Designing a minibinder against a thioredoxin

The target is the thiol reductase thioredoxin of Ligilactobacillus salivarius.

Target sequence: MYNYFRNYQYKKRIKKCEKLKEISIHQFKDLLNNEKKEFVLLGRPNCIYCRKYLPKIISSLEKNNISAYYLNVEEIPVEEGKEMFDKIKIEWLPSLIWIRSKNKVEILNTYSSSSAISLWLKGTLQLK

Starting binder: QVERLGDYLIYRYEVAPGIRLRVALPAGSPGKEASARAVAAIYRRLAERRKGLGDVSLWHIATSPPEALESAEAILRRVEN

Modelled complex:
């Protein structure tokens, strides 16, 4: 079932959240290549799981005073997206990733609990 | 291999070359090791479909052993259809 109102709520939550900054595919590639330790949320409004879990992801970012970038994968050319996400092993959306260093990523695959998301956010910051 | 983060224990597996899995479960939960092993088996099936280079670590975090297995099975269903 298509839900235009829910897609609007998703976009509004992304824009309203001070802990999320939307970036382009080119900015994302720069993050991957420049050894910056950053969190990136990959998602899209027309994704049921992205809409379902966004409130928990935002809550965890805010509670822990942790910022992340947001990449809307609908804005990526299909061929470019396929090549890039196959290389960094993105299986589905949403995907919250930690760019630990060049070619080293940590990927959270489970989003059902805000406390578990918070545990992961704090845990990855302790990795060397 | 077992790590600890807060009240959670983290079981580590290599599910394919260059692809590591961390399964995190509450330390006091019964059956956590068996559940983590079952989750790792599911991830090995998922990893057979992966290509590319790099050092990737996947995190599977659940609040109970049944939830860990249920969520891994749900992931597998989404990929295999």
């Amino acid at each position: 079932m298509y839900n235009y109102f829910r897609n609007y709520q998703y976009k509004k939550r992304i824009k309203k959240c001070e802990k999320l900054k939307e970036i382009s595919i080119h900015q994302f590639k720069d993050l991957l290549n420049n050894e910056k330790k950053e969190f990136v949320l990959l998602g899209r409004p027309n994704c049921i799981y992205c809409r379902k879990y966004l409130p928990k992801i935002i809550s965890s970012l805010e509670k822990n005073n942790i910022s992340a970038y947001y990449l809307n994968v609908e804005e990526i050319p299909v061929e470019e997206g396929k090549e890039m996400f196959d290389k960094i092993k993105i299986e589905w959306l949403p995907s919250l990733i930690w760019i630990r260093s060049k070619n080293k990523v940590e990927i959270l695959n489970t989003y059902s609990s805000s406390s578990a998301i918070s545990l992961w956010l704090k845990g990855t910051l302790q990795l060397k | 291999q077992v790590e600890r983060l807060g009240d959670y224990l983290i079981y580590r597996y290599e599910v394919a070359p260059g692809i590591r899995l961390r399964v995190a479960l509450p330390a006091g939960s019964p059956g956590k090791e068996a559940s983590a092993r079952a989750v790792a088996a599911i991830y090995r099936r998922l990893a057979e479909r992966r290509k590319g280079l790099g050092d990737v670590s996947l995190w599977h975090i659940a609040t109970s052993p049944p939830e860990a297995l249920e969520s891994a099975e749900a992931i597998l269903r989404r990929v295999e259809n």

Every structure and every change in binding described here is a computational prediction, unconfirmed by measurement.

Round 1. Let's talk about the binder mutations Y43R/K51R/L53Y/I75A. They are predicted to hurt binding greatly. In the starting design, Tyr43 in helix 1 hydrogen-bonds to target Asn109, and Ile75 in helix 2 rests against target Trp92. Loop residues Lys51 and Leu53 only graze the target. The variant cannot be placed reliably, but alanine plausibly covers too little of the tryptophan ring. The starting design remains the incumbent, our best so far.

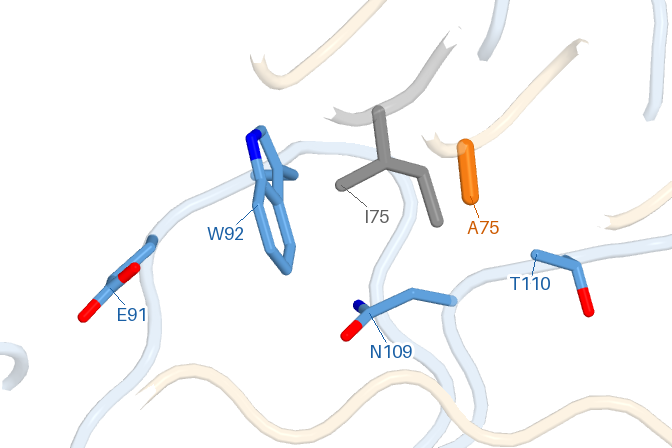
I75A near target Trp92 and Asn109, with the old side chain gray, the new one orange and target residues blue. Each close-up shows one of several predicted models, with close polar atoms joined by dashes; a bond that most other predictions lack is treated as absent in the text.

Round 2. For binding, Y8R/D55N/S57T/R78H is predicted to be strongly detrimental. The incumbent's Ser57, in strand 4, pairs its backbone with target Val105 and Ile107 and hydrogen-bonds to target Glu106. Binder Tyr8, Asp55 and Arg78 lie against target Leu119, Lys104 and Tyr49, respectively. No dependable complex emerges, though arginine at position 8 may be a poor neighbor for a leucine.

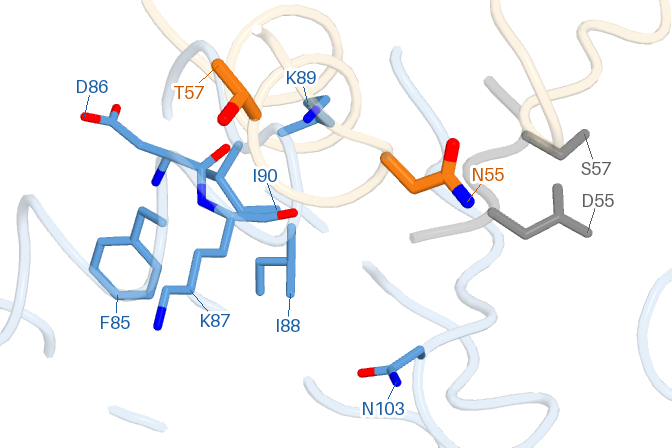
S57T and D55N laid onto the incumbent's pose, with target Ile88, Lys89 and Asn103.

Round 3. The predicted effect of R50L/V56I/L58N/I61R on binding is very unfavorable. Binder Arg50 forms a salt bridge with target Glu91. Along the binder's strand 4, Val56 meets target Lys89, Leu58 meets target Ile107, and Ile61 nestles among target Leu108, Ala116 and Trp120. The variant's placement is uncertain. Presumably asparagine and arginine suit those hydrophobic surfaces badly, since burying polar groups strips them of water.

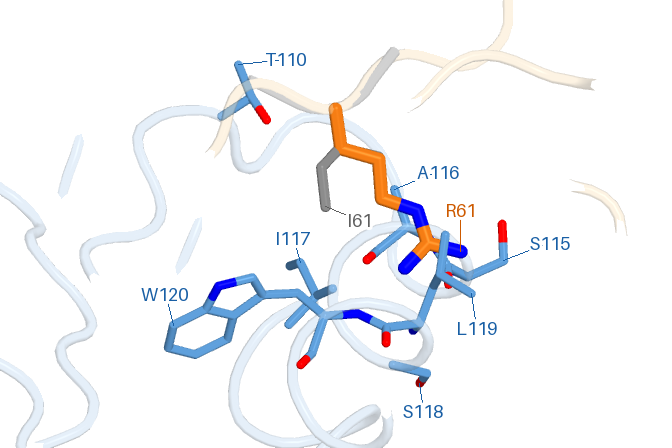
I61R superposed on the incumbent's pose, near target Ala116, Leu119 and Trp120.

Round 4. Consider L5F/L46A/G54T/R78L. It sharply weakens predicted binding. Phe5 in strand 1 keeps leucine's contacts with target Leu119 and Gly123, while Leu78 in helix 2 keeps target Tyr49 and adds Tyr111. Positions 46 and 54 hardly engage the target before or after. Elsewhere, hydrogen bonds are traded: target Asn109 switches from binder Tyr43 to His60. These contacts do not explain so large a loss.

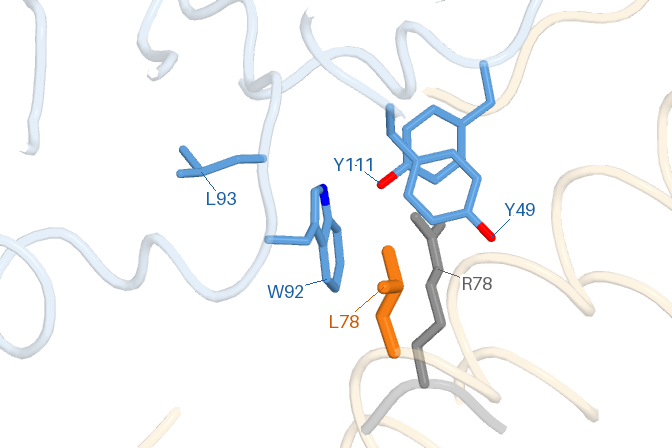
R78L beside target Tyr49, Trp92, Leu93 and Tyr111.

Round 5. For binding, L5V/R50I/S57I/V79L is predicted to be beneficial. Ile50 trades arginine's salt bridge for contact with target Trp92, which Leu79 touches as valine did. Ile57 keeps the backbone pairing and lies against target Glu106 without serine's hydrogen bond. The binder shifts, bringing its Val5, Tyr8 and Ile10 onto target Leu125 and its Glu3 onto target Leu127. Added hydrophobic burial may outweigh the lost polar bonds, although no single mutation can be credited. This variant becomes the incumbent, and all four mutations carry forward.

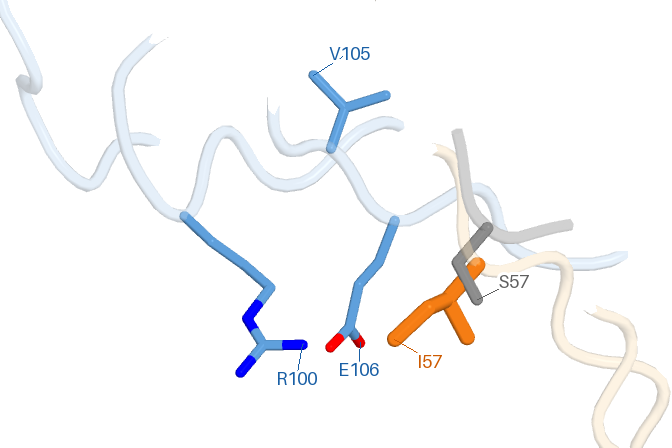
S57I with target Arg100, Val105 and Glu106.

Round 6. The computed effect of R12F/L46I/R49V on binding is severely detrimental. In the new incumbent, Arg12 in strand 2 touches target Leu127. From helix 1, Leu46 meets target Trp92, and Arg49 holds target Glu91 through a salt bridge and a backbone hydrogen bond. None of the replacements keeps a lasting contact. The binder also moves, taking its Val5, Tyr8 and Ile10 off target Leu125, which probably adds to the cost.

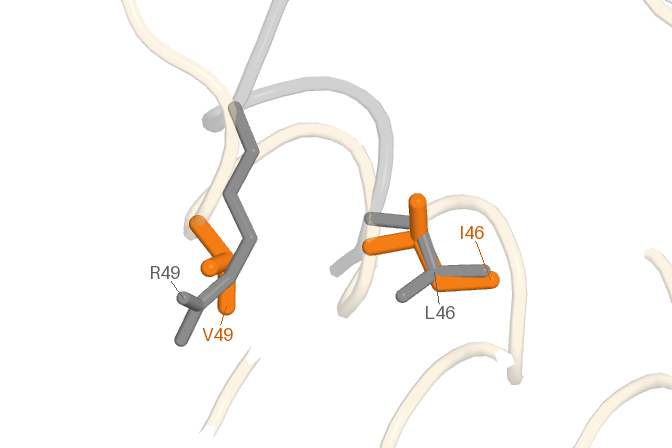
R49V and L46I, with the old binder laid onto the new pose and no target residue close enough to draw.

Round 7. Let's talk about E3R/V5I/K51R/I57G. It is predicted to hurt binding. Arg3 loses target Leu127, Ile5 moves from target Leu125 to Leu119, and Arg51 gives up lysine's backbone pairing with target Lys89. Gly57 still pairs with the target strand but has no side chain to lay against target Glu106. The shifted binder's strand 2 also loses contacts with target Leu125 and Leu127, suggesting that strand pairing needs the support of side-chain packing.

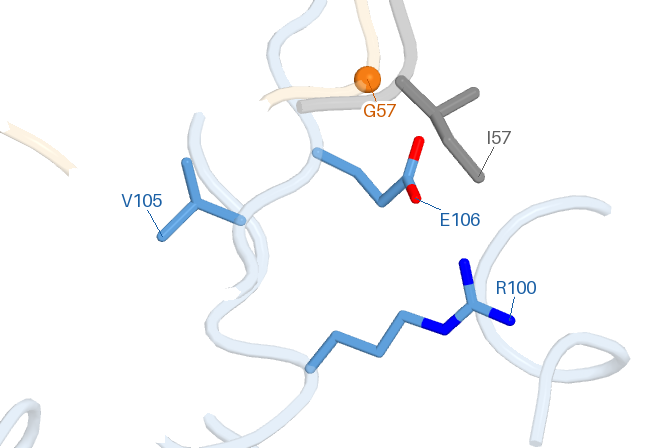
I57G opposite target Arg100, Val105 and Glu106.

Round 8. For modelled binding, L53I/G54A/L58E/L79F is highly detrimental. The incumbent's loop residue Leu53 sits in a pocket of target Leu32, Ile88, Ile90 and Val105, while Gly54 only brushes the surface. Binder Leu58 and Leu79 both touch target Trp92, and Leu58 also covers target Ile107. With no trustworthy model of the variant complex, one suspect is glutamate's charge in that nonpolar setting.

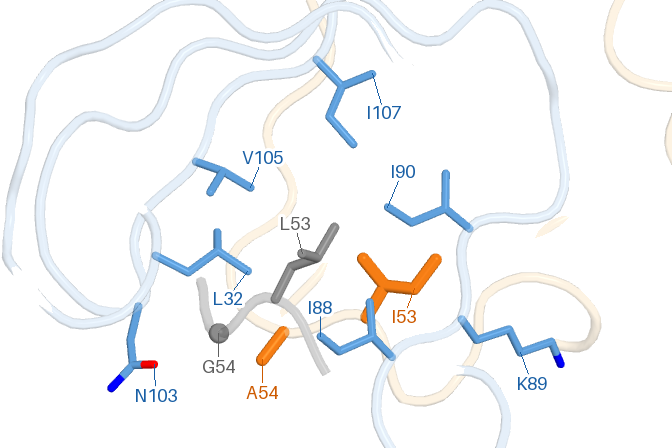
L53I and G54A laid onto the incumbent's pose, among target Leu32, Ile88, Ile90 and Val105.

Round 9. The expected effect of I42A/L46R/I50R/H60E on binding is a large loss. Binder Leu46 and Ile50 both lean on target Trp92, His60 hydrogen-bonds to target Asn109, and Ile42 makes no regular contact. The variant finds no convincing arrangement. Two arginines close together may repel each other while depriving the tryptophan of hydrophobic cover.

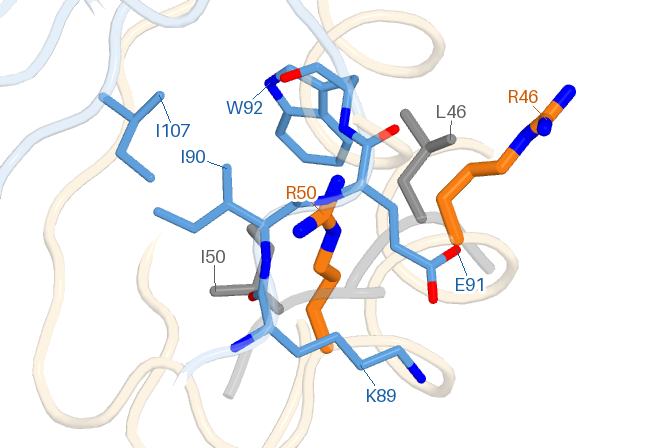
I50R and L46R superposed on the incumbent's pose, near target Lys89, Glu91 and Trp92.

Round 10. Take G52E/I57Q/I61S. It is predicted to hurt binding badly. Binder Gly52 is peripheral, but Ile57 lies along the paired strand, and Ile61 fits against target Leu108, Ala116 and Leu125. The new contacts cannot be modelled reliably. Small, polar serine probably leaves that patch unfilled, which agrees with the hydrophobic preference suggested in round 3.

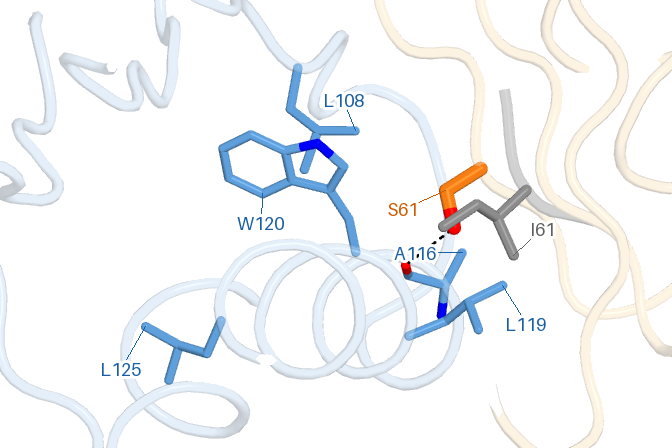
I61S among target Leu108, Ala116, Trp120 and Leu125.

Round 11. For binding, I10V/L46I/R49I/D55N is computed to be strongly detrimental. Binder Ile10 covers target Leu125 and Leu127, Leu46 touches target Trp92, and Asp55 pairs its backbone with target Asn103 and Val105. Those three substitutions are conservative, whereas Ile49 cannot form arginine's salt bridge to target Glu91. That loss may matter, but the variant's placement is unresolved, and round 6 also combined it with L46I.

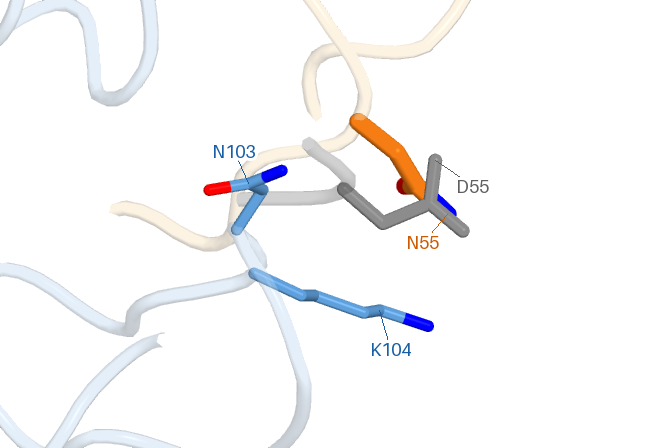
D55N beside target Asn103 and Lys104.

Round 12. The predicted effect of K51R/L53F/V56A on binding is very unfavorable. Phe53 stays in leucine's pocket, exchanging target Ile90 for Phe28 and Ile97. However, Arg51 loses the backbone pairing with target Lys89, and Ala56 scarcely reaches target Val105, where valine covered both it and Ile107. Binder Arg49 also loses its backbone bond to target Glu91. Occupying the pocket apparently cannot offset these surrounding losses.

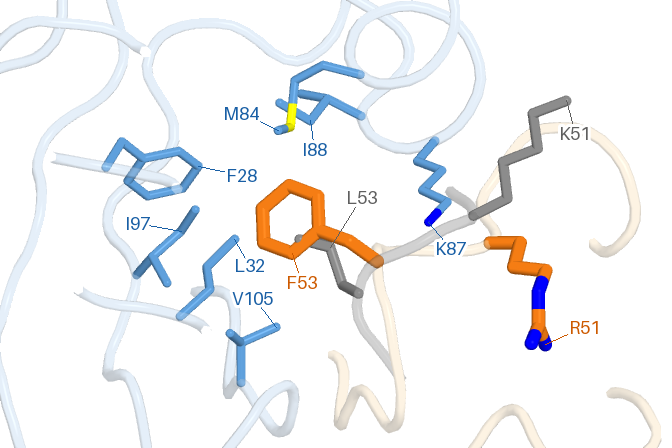
L53F and K51R with target Phe28, Leu32, Lys87, Ile88 and Ile97.

Round 13. Let's talk about R12Q/V56F/I57V/L58V. It greatly weakens predicted binding. Besides replacing Arg12, which touches target Leu127, it resizes three consecutive residues of strand 4 that lie along target Val105, Glu106 and Ile107. No reliable complex results. All three remain hydrophobic, so shape may matter here too, although the change at position 12 could contribute.

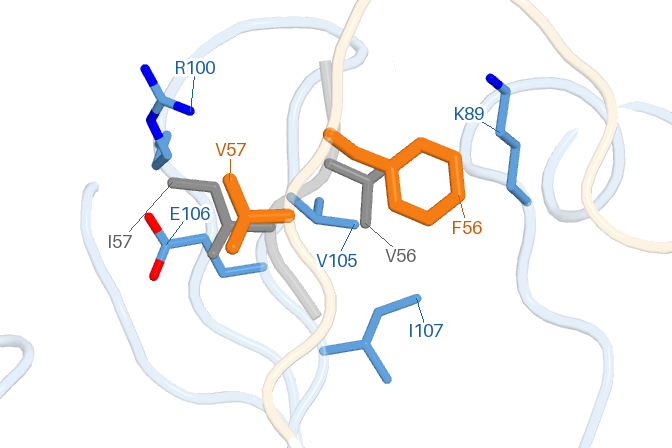
I57V and V56F along target Val105, Glu106 and Ile107.

Round 14. For binding, I10E/I50R/I57T/R78H is predicted to be highly detrimental. Arg50 leaves target Trp92 and regains its salt bridge with target Glu91. His78 touches target Tyr49 and Trp92 but lacks arginine's hydrogen bond to the backbone of target Leu93. As the binder shifts, Glu10 loses target Leu125 and Leu127, and Thr57 retains only the pairing with target Ile107. The restored salt bridge seems poor compensation for lost hydrophobic contact.

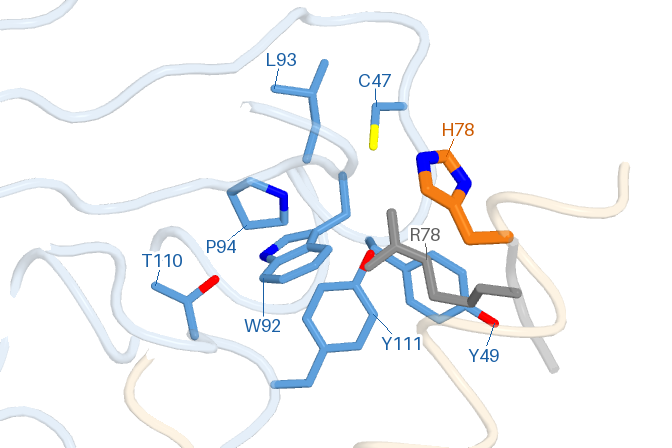
R78H near target Tyr49, Trp92, Leu93 and Tyr111.

Round 15. The modelled effect of V56M/I57H/H60T on binding is a steep decline. All three mutations fall in strand 4, where Val56 and Ile57 engage target Val105 and Ile107, and His60 hydrogen-bonds to target Asn109. The variant's position is too uncertain to interpret. Valine and isoleucine favor an extended backbone, so replacing both may loosen the strand.

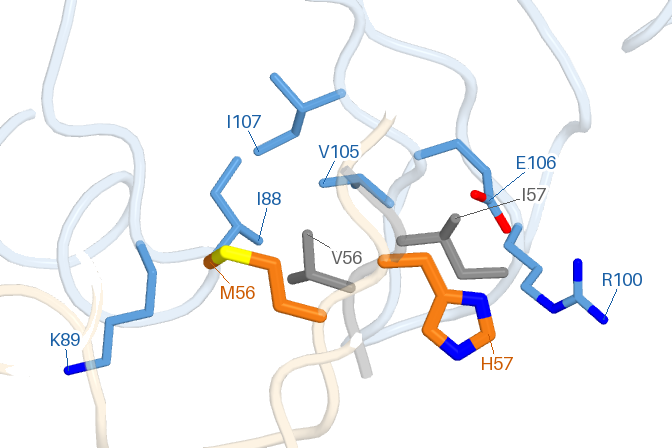
I57H and V56M with target Lys89, Val105, Glu106 and Ile107.

Round 16. Consider R22L/L53F/R78F. It is predicted to help binding. Phe78 gives up arginine's hydrogen bond but settles among target Tyr49, Trp92, Leu93 and Tyr111, a largely aromatic cluster that should suit its ring. Leu22 no longer touches target Leu127, but the mutation removes a positive charge near target Arg100, although binder Arg20 now approaches that residue. Phe53 leaves the pocket and makes a backbone hydrogen bond to target Lys89. Aromatic packing is a plausible source of the gain, but no mutation is isolated. All three carry forward.

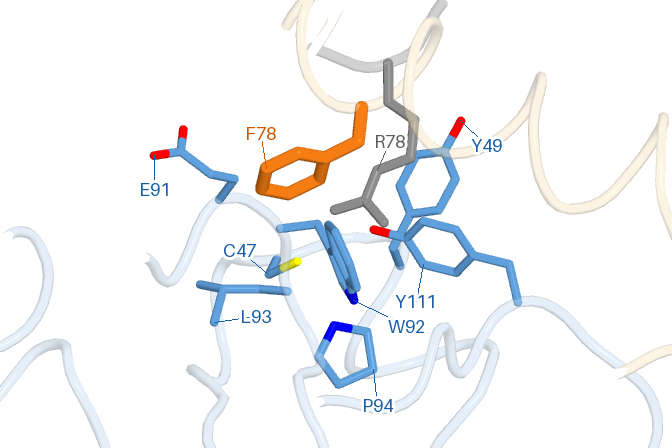
R78F among target Tyr49, Trp92, Leu93 and Tyr111.

The best design overall comes from round 16. It carries L5V/R22L/R50I/L53F/S57I/R78F/V79L and is predicted to bind far better than the start, with a confidently modelled interface.

Final binder: QVERVGDYLIYRYEVAPGIRLLVALPAGSPGKEASARAVAAIYRRLAERIKGFGDVILWHIATSPPEALESAEAILRFLEN

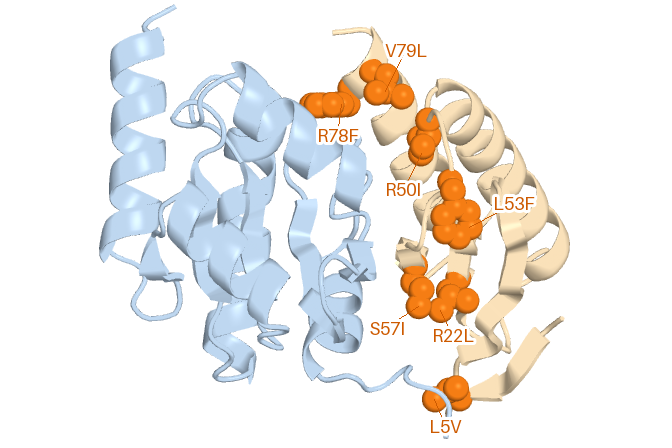
The final complex, with the target pale blue, the binder pale orange and side chains that differ from the start as orange spheres.

What does this target want from a binder? The predictions favor a strand, here binder residues 56 to 61, whose backbone pairs with target Val105, Ile107 and Asn109. Binder Val56, Ile57 and Leu58 supply well-fitted aliphatic side chains, while Trp59 and Ile61 cover target Leu108, Trp120 and Leu125. Binder Tyr43 and His60 add hydrogen bonds to target Asn109, and acidic Asp55 complements target Arg100 and Lys104.

The predictions also favor covering two hydrophobic patches. Binder Val5, Tyr8 and Ile10 gather around target Leu125. Binder Tyr43, Leu46, Ile75 and Phe78 surround target Trp92, with phenylalanine reaching more of that cluster than arginine, leucine or histidine does. Position 53 is less settled, since phenylalanine there appears in both a large predicted loss and a gain.

The models argue against polar or charged residues at binder positions 10, 46, 58 and 61, against shrinking Val56, Ile57 or Ile75, and against giving up hydrophobic contact to gain a salt bridge. Because every round changes several residues, each of these preferences remains an inference.